# Side-chain changes in a minibinder against the molybdopterin synthase catalytic subunit

The starting design was a helical minibinder of 66 residues, modelled against a bacterial molybdopterin synthase catalytic subunit.

Starting design: SLFDLPPQEAIRRFLLRIRPIPFPLEAKLRVWYAFKPAVDARSPAERRRRRERTERLMAAERARLQ

Target: MNPLFKISTSPLEALDLRGSLADEKAGGYVSFEGWVRDCNEGHEVISLEYEVYAELAEKEGSRILSEVTGKFGVRGARCFHRVGHLNLGEMAVWVGVTAVHRDNAFLACRYIIDEVKKRVPIWKKEHYQSGDSGWVGSSPASTGDPDSQPSQ

Folding the sequences together gives this model.
Amino acid sequence: MNPLFKISTSPLEALDLRGSLADEKAGGYVSFEGWVRDCNEGHEVISLEYEVYAELAEKEGSRILSEVTGKFGVRGARCFHRVGHLNLGEMAVWVGVTAVHRDNAFLACRYIIDEVKKRVPIWKKEHYQSGDSGWVGSSPASTGDPDSQPSQ
Amino acid sequence: SLFDLPPQEAIRRFLLRIRPIPFPLEAKLRVWYAFKPAVDARSPAERRRRRERTERLMAAERARLQ
Repeated sequence: MNPLFKISTSPLEALDLRGSLADEKAGGYVSFEGWVRDCNEGHEVISLEYEVYAELAEKEGSRILSEVTGKFGVRGARCFHRVGHLNLGEMAVWVGVTAVHRDNAFLACRYIIDEVKKRVPIWKKEHYQSGDSGWVGSSPASTGDPDSQPSQ
Repeated sequence: SLFDLPPQEAIRRFLLRIRPIPFPLEAKLRVWYAFKPAVDARSPAERRRRRERTERLMAAERARLQ
């Protein structure tokens, strides 16, 4: 199955993401979903906006997924990232992996989301209850709280 | 400079700056790879080294445009 990285302007919840990886030869499916949370760095988040350099993001995202096949031998790997305006609880990113053995699926899924956050040129602006806002991205150093953002 | 801005503003401005340059996408990825760690760097010395590397790569890629 060819890996697929996509930028989506439509809600990810409306897509049959898991069904797109159906594979009779896979014994395991692992996914990760990043959701918009109501708190970041002590501020109450009420919505956010993602922006992207789409051509560069899709090229780099596709490279990450190709690396996964070589490193972990998975059967299927896909990643969709939402852009535009998102409300609380909406899915910002989905990663799906199918493999014969579950350990490889877990490792691949973790690799994909970590590398996407590190390498893909996507950035976000959060809107806070206090009225402040700021562009927040996949960079763990920007807020001093990289692990609080694993879902994104 | 870009590196005095909040990290995500620096990223946004950098990517908007390189988008119109007629580099091949692979060249844009190379400069992006150099830039992103500079934004993530935690020490001023590491940030300065990575900034200088990014600037050298940008200059090299501009020199390949004829």

Binder helix 1 lay against target Y53, P121 and W123, while helix 2 met the target helix bearing E55, L56, K59, E60 and R63 and reached across to R119. All structures and outcomes were computed, and none was measured in an experiment. Each design was made by changing binder residues in the current lead, the best design up to that point.

## Contacts along helices 1 and 2

The W32I variant was predicted to be far less able to bind than the starting design. Binder W32 had rested on target P121 and hydrogen-bonded to the R119 backbone. The variant could not be placed reliably, plausibly because isoleucine lacks both the broad ring and its NH donor.

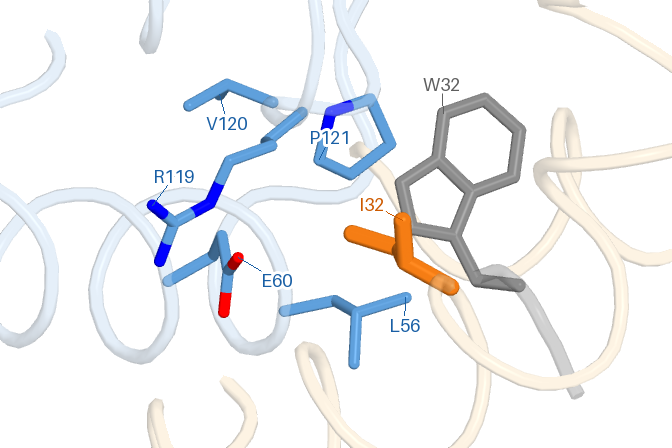
W32I overlaid on the earlier pose, with the old side chain gray, the new one orange and target residues, including R119 and P121, blue. Only one of the repeated predictions is pictured each time, with dashes for its possible hydrogen bonds; the text follows the consensus of the predictions, so the two can differ.

For P7V, R19H and Y33K together, predicted binding deteriorated sharply. Binder P7 had made no consistent contact, R19 had lain against target Y53, and Y33 had packed against and hydrogen-bonded to target E60. Lysine could in principle pair with that glutamate, but no dependable complex emerged, and the loss could not be assigned to one change.

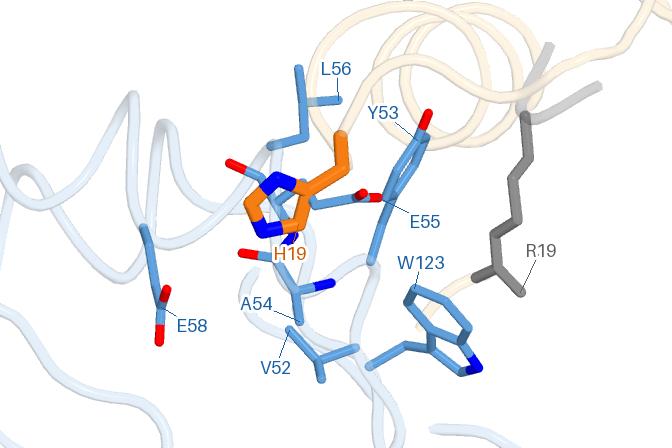
R19H overlaid on the earlier pose, near target Y53, E55 and L56.

The Q8I, L15K and L25D mutant showed greatly diminished binding in the model. Binder Q8 had touched target W135 and V136, L15 had nestled against Y53, P121 and W123, and L25 had met E55 and K59. The new pose was uncertain, but a lysine among nonpolar rings or an aspartate beside target E55 could each have been costly.

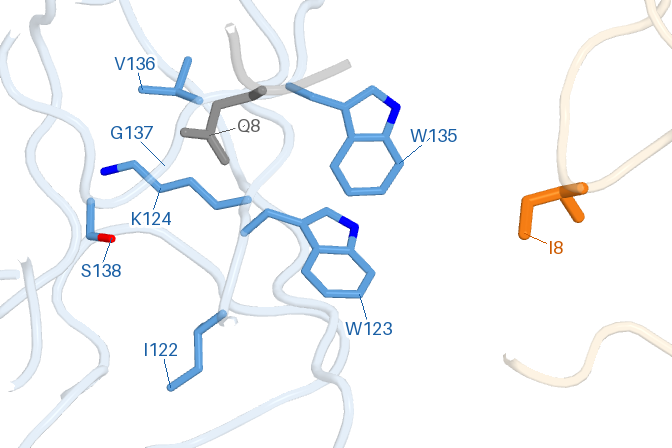
Q8I overlaid on the earlier pose, near target K124, W135 and V136.

With L15N and W32M in place, computed binding fell steeply. Both original side chains had covered target P121, and W32 had also bonded to the R119 backbone. No reliable pose was found, perhaps because polar asparagine suits a hydrophobic patch poorly and methionine cannot donate that hydrogen bond.

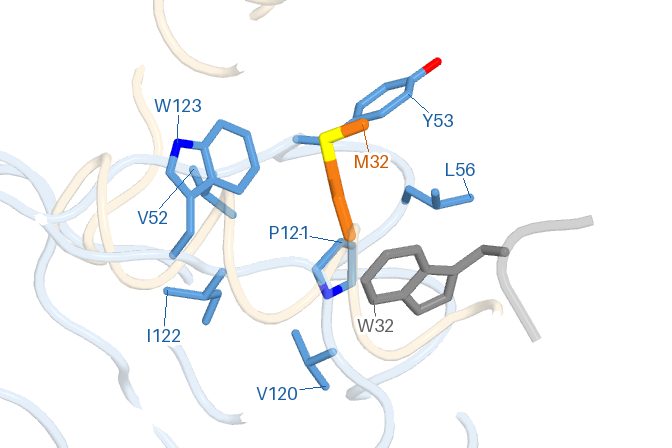
W32M overlaid on the earlier pose, near target Y53, P121 and W123.

The I11V variant was expected to bind about as well as the current lead. Binder I11 had only grazed target W123, whereas the smaller valine settled against it. The firmer contact brought no clear gain, and the change was not kept.

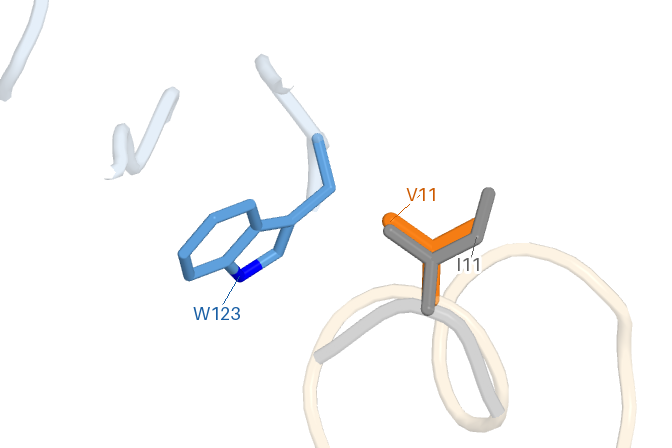
I11V beside target W123.

For L15Q, L25Y and K36I, the prediction was a severe deterioration in binding. The leucines had supplied packing around target Y53 and E55, respectively, while binder K36 had only brushed target K117, K118 and S138. Another polar residue at position 15 was a possible cause, although the combined changes and an unreliable pose left this open.

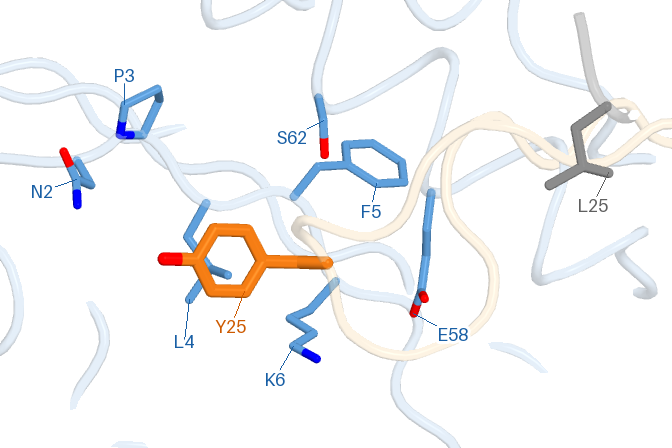
L25Y overlaid on the earlier pose, with target F5, E58 and S62 among the residues drawn.

The R12K and L25V mutant showed enhanced predicted binding and became the current lead. Binder position 12 gave up its salt bridge to target E51, stayed against W123 and now also met W135. V25 retained the leucine's contacts with target E55 and K59, while binder E26 and L29 lost their packing against K59 and E60, respectively. Lysine's aliphatic stem may have suited the tryptophans, but neither change was tested alone.

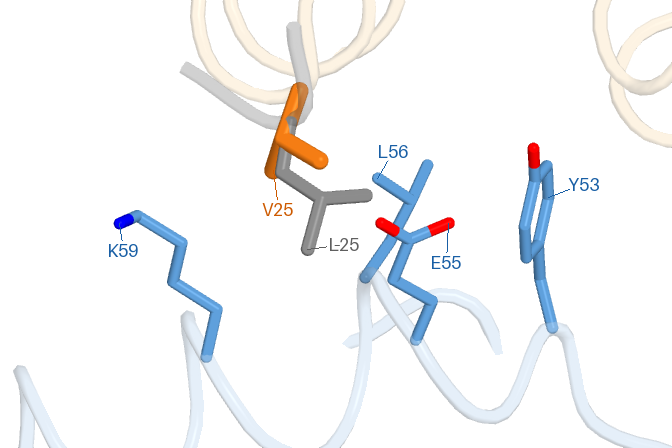
L25V with target Y53, E55, L56 and K59.

## Helix 1 and its adjoining loop

With P20R in place, modelled binding fell below that of the current lead. Neither residue at this binder loop position contacted the target consistently, so the contacts offered no explanation. Proline's rigidity may have helped to set the angle between the helices.

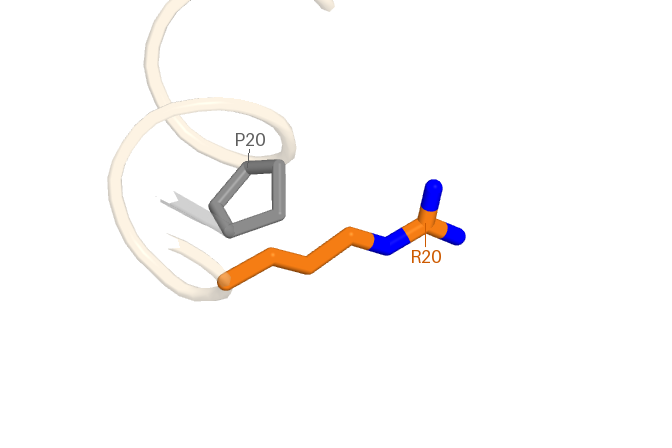
P20R, with no target residue close enough to be drawn.

The I18E variant was predicted to be much less able to bind. Binder I18 had made only glancing contact with target Y53, yet the variant had no trustworthy pose. A carboxylate may have been poorly tolerated at the edge of the hydrophobic patch.

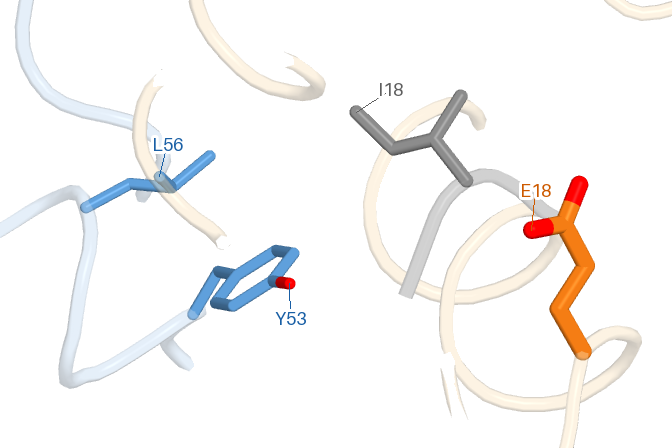
I18E overlaid on the earlier pose, near target Y53 and L56.

## The face toward target residues 53 to 63

For L29I, computed binding deteriorated greatly. Binder L29, in helix 2, had lain against target L56 and K59, and the variant could not be positioned with confidence. Isoleucine branches closer to the backbone and may have fitted poorly in this particular lead.

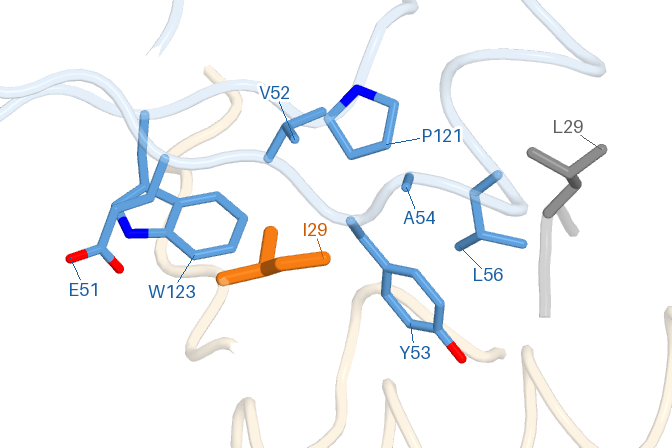
L29I overlaid on the earlier pose, near target Y53, L56 and P121.

The L29I, P37D and R50A mutant had enhanced predicted binding, and all three changes were carried forward. In a shifted pose, I29 met target K59 and E60 instead of L56 and K59, and binder Y33 gained a hydrogen bond to target R119. Binder positions 37 (helix 2) and 50 (helix 3) had no stable target contact before or after. Because L29I alone had fared badly, one or both presumably acted indirectly, perhaps by altering how the helices sat.

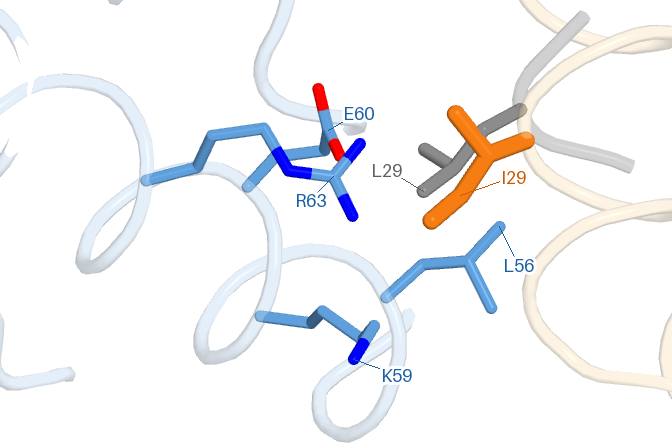
L29I with target L56, K59, E60 and R63.

With E26Y in place, expected binding fell. Binder E26 had formed salt bridges with target K59 and R63, whereas tyrosine found no lasting partner. The pose moved and binder P6 reached target S138, which apparently did not make up for the lost charge pairing.

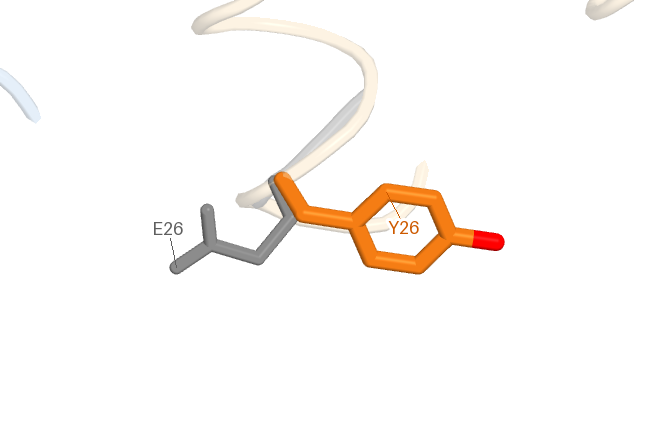
E26Y with the old binder overlaid on the new pose and no target residue close enough to be drawn.

The R19V variant was modelled as far less able to bind. Binder R19 had lain against target Y53, and no credible pose remained without it. Valine may have been too short to reach the ring, and it is also a poorer helix former.

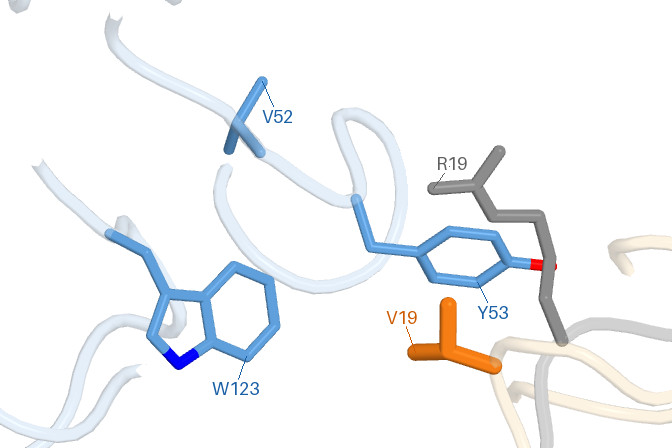
R19V with target V52, Y53 and W123.

For Y33L, predicted binding improved, and this design became the current lead. Binder Y33 had packed against and hydrogen-bonded to target E60 and R119, while leucine kept only the R119 packing. As the pose shifted, binder P7 gained contact with target P146, I29 left E60, and K12 lost a salt bridge to E51 that it had formed in the preceding lead. The smaller side chain may have allowed a better overall fit despite the lost polar bonds.

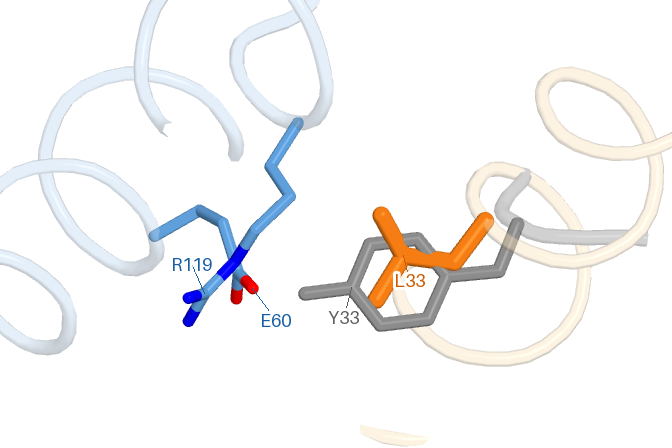
Y33L with target E60 and R119.

## The aromatic patch and the periphery

The Q8H, K12L and R19M mutant showed strongly diminished computed binding. Binder Q8 had hydrogen-bonded to the backbone of target K124, a residue that histidine scarcely reached. L12 and M19 still met target W123 and Y53, respectively, but the pose changed, parting binder P7 from P146 and L15 from Y53. Any of these losses could have contributed.

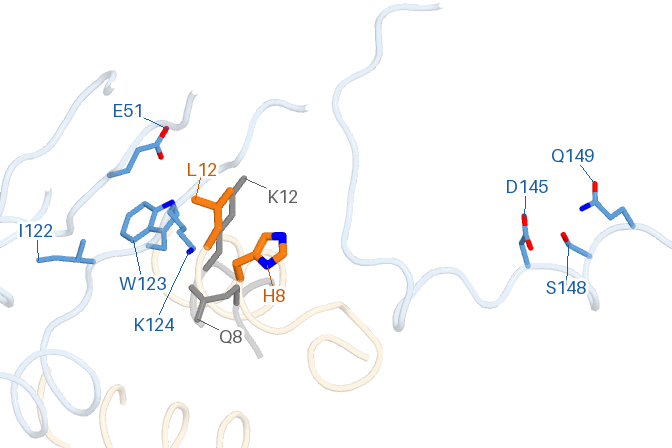
Q8H and K12L near target E51, W123 and K124.

With V25R, K28Y and K36S in place, predicted binding fell sharply. Binder V25 had touched target E55, K28 had hydrogen-bonded to Y53 and lain against L56, and K36 had bonded to the K117 and K118 backbone. No convincing pose was obtained. Serine was probably too short to replace K36, and the bulkier residues may have crowded the target helix.

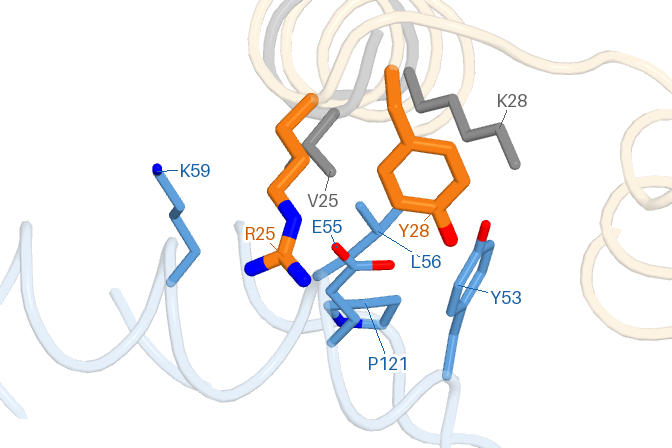
V25R and K28Y overlaid on the earlier pose, near target Y53, E55, L56 and K59.

The R42K variant was expected to be about as able to bind as the current lead, and it was not retained. This binder loop position kept its charge and still had no regular target contact. The pose shifted and binder P7 lost target P146, suggesting that this contact was dispensable.

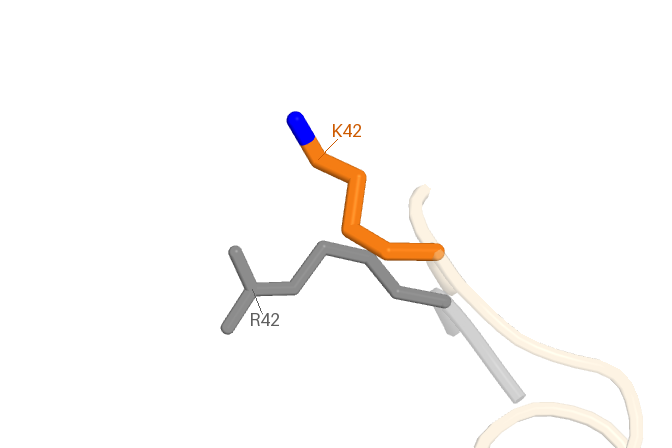
R42K, with no target residue close enough to be drawn.

For L15F and K28Q, modelled binding deteriorated. F15 kept the leucine's partners and added target L56, while Q28 preserved the Y53 hydrogen bond and L56 contact and also packed against Y53. In the altered pose, binder W32 gained packing against target R119, but P7 lost P146 and I29 lost K59. The larger ring or the missing charge may have outweighed the added contacts.

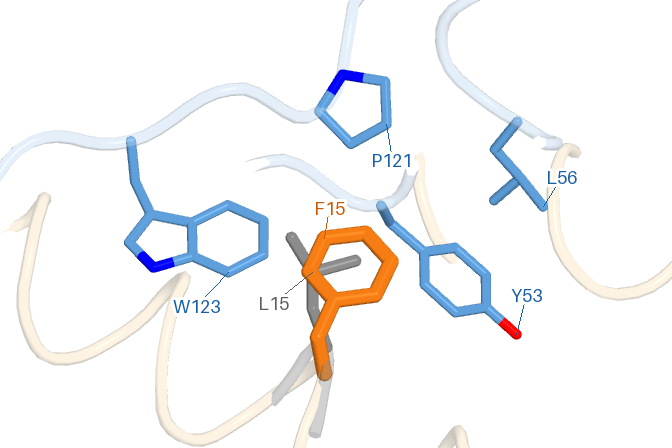
L15F with the old binder overlaid on the new pose, beside target Y53, L56, P121 and W123.

## The whole interface

The best design carried R12K, L25V, L29I, Y33L, P37D and R50A. It had a confidently modelled interface and was predicted to bind far better than the starting design.

Final design: SLFDLPPQEAIKRFLLRIRPIPFPVEAKIRVWLAFKDAVDARSPAERRRARERTERLMAAERARLQ

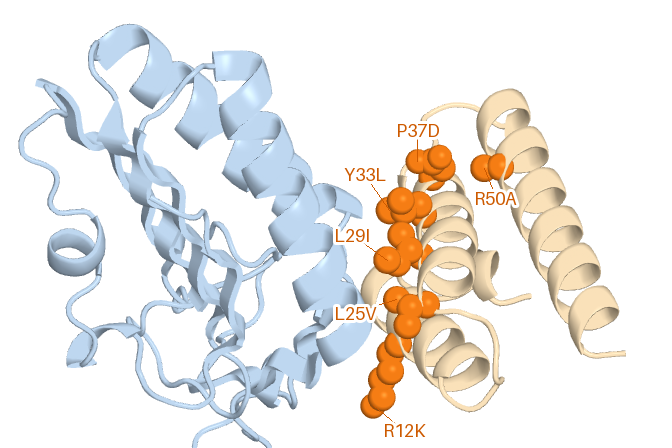
The final complex, with the target pale blue, the binder pale orange and side chains that differ from the start shown as orange spheres.

The predictions favored nonpolar cover for target Y53, P121 and W123. On binder helix 1, this meant leucine at 15, isoleucine or valine at 11, isoleucine at 18, and the long side chains of K12 and R19. On helix 2, they favored tryptophan at 32, against target P121 and the R119 backbone, and aliphatic residues at 25, 29 and 33, although I29 was favored only when introduced with D37 and A50. Around this core, the preferred design paired binder E26 with target K59 and R63, and used Q8, K28 and K36 for hydrogen bonds to the K124 backbone, Y53 and the K117–K118 backbone, respectively.

Single changes argued against glutamate at binder position 18, valine at 19, arginine at 20, tyrosine at 26 and isoleucine at 32. Polar or bulkier residues at 15 and replacements of Q8, K28 or K36 were also disfavored, although these were tested only in combination with other changes.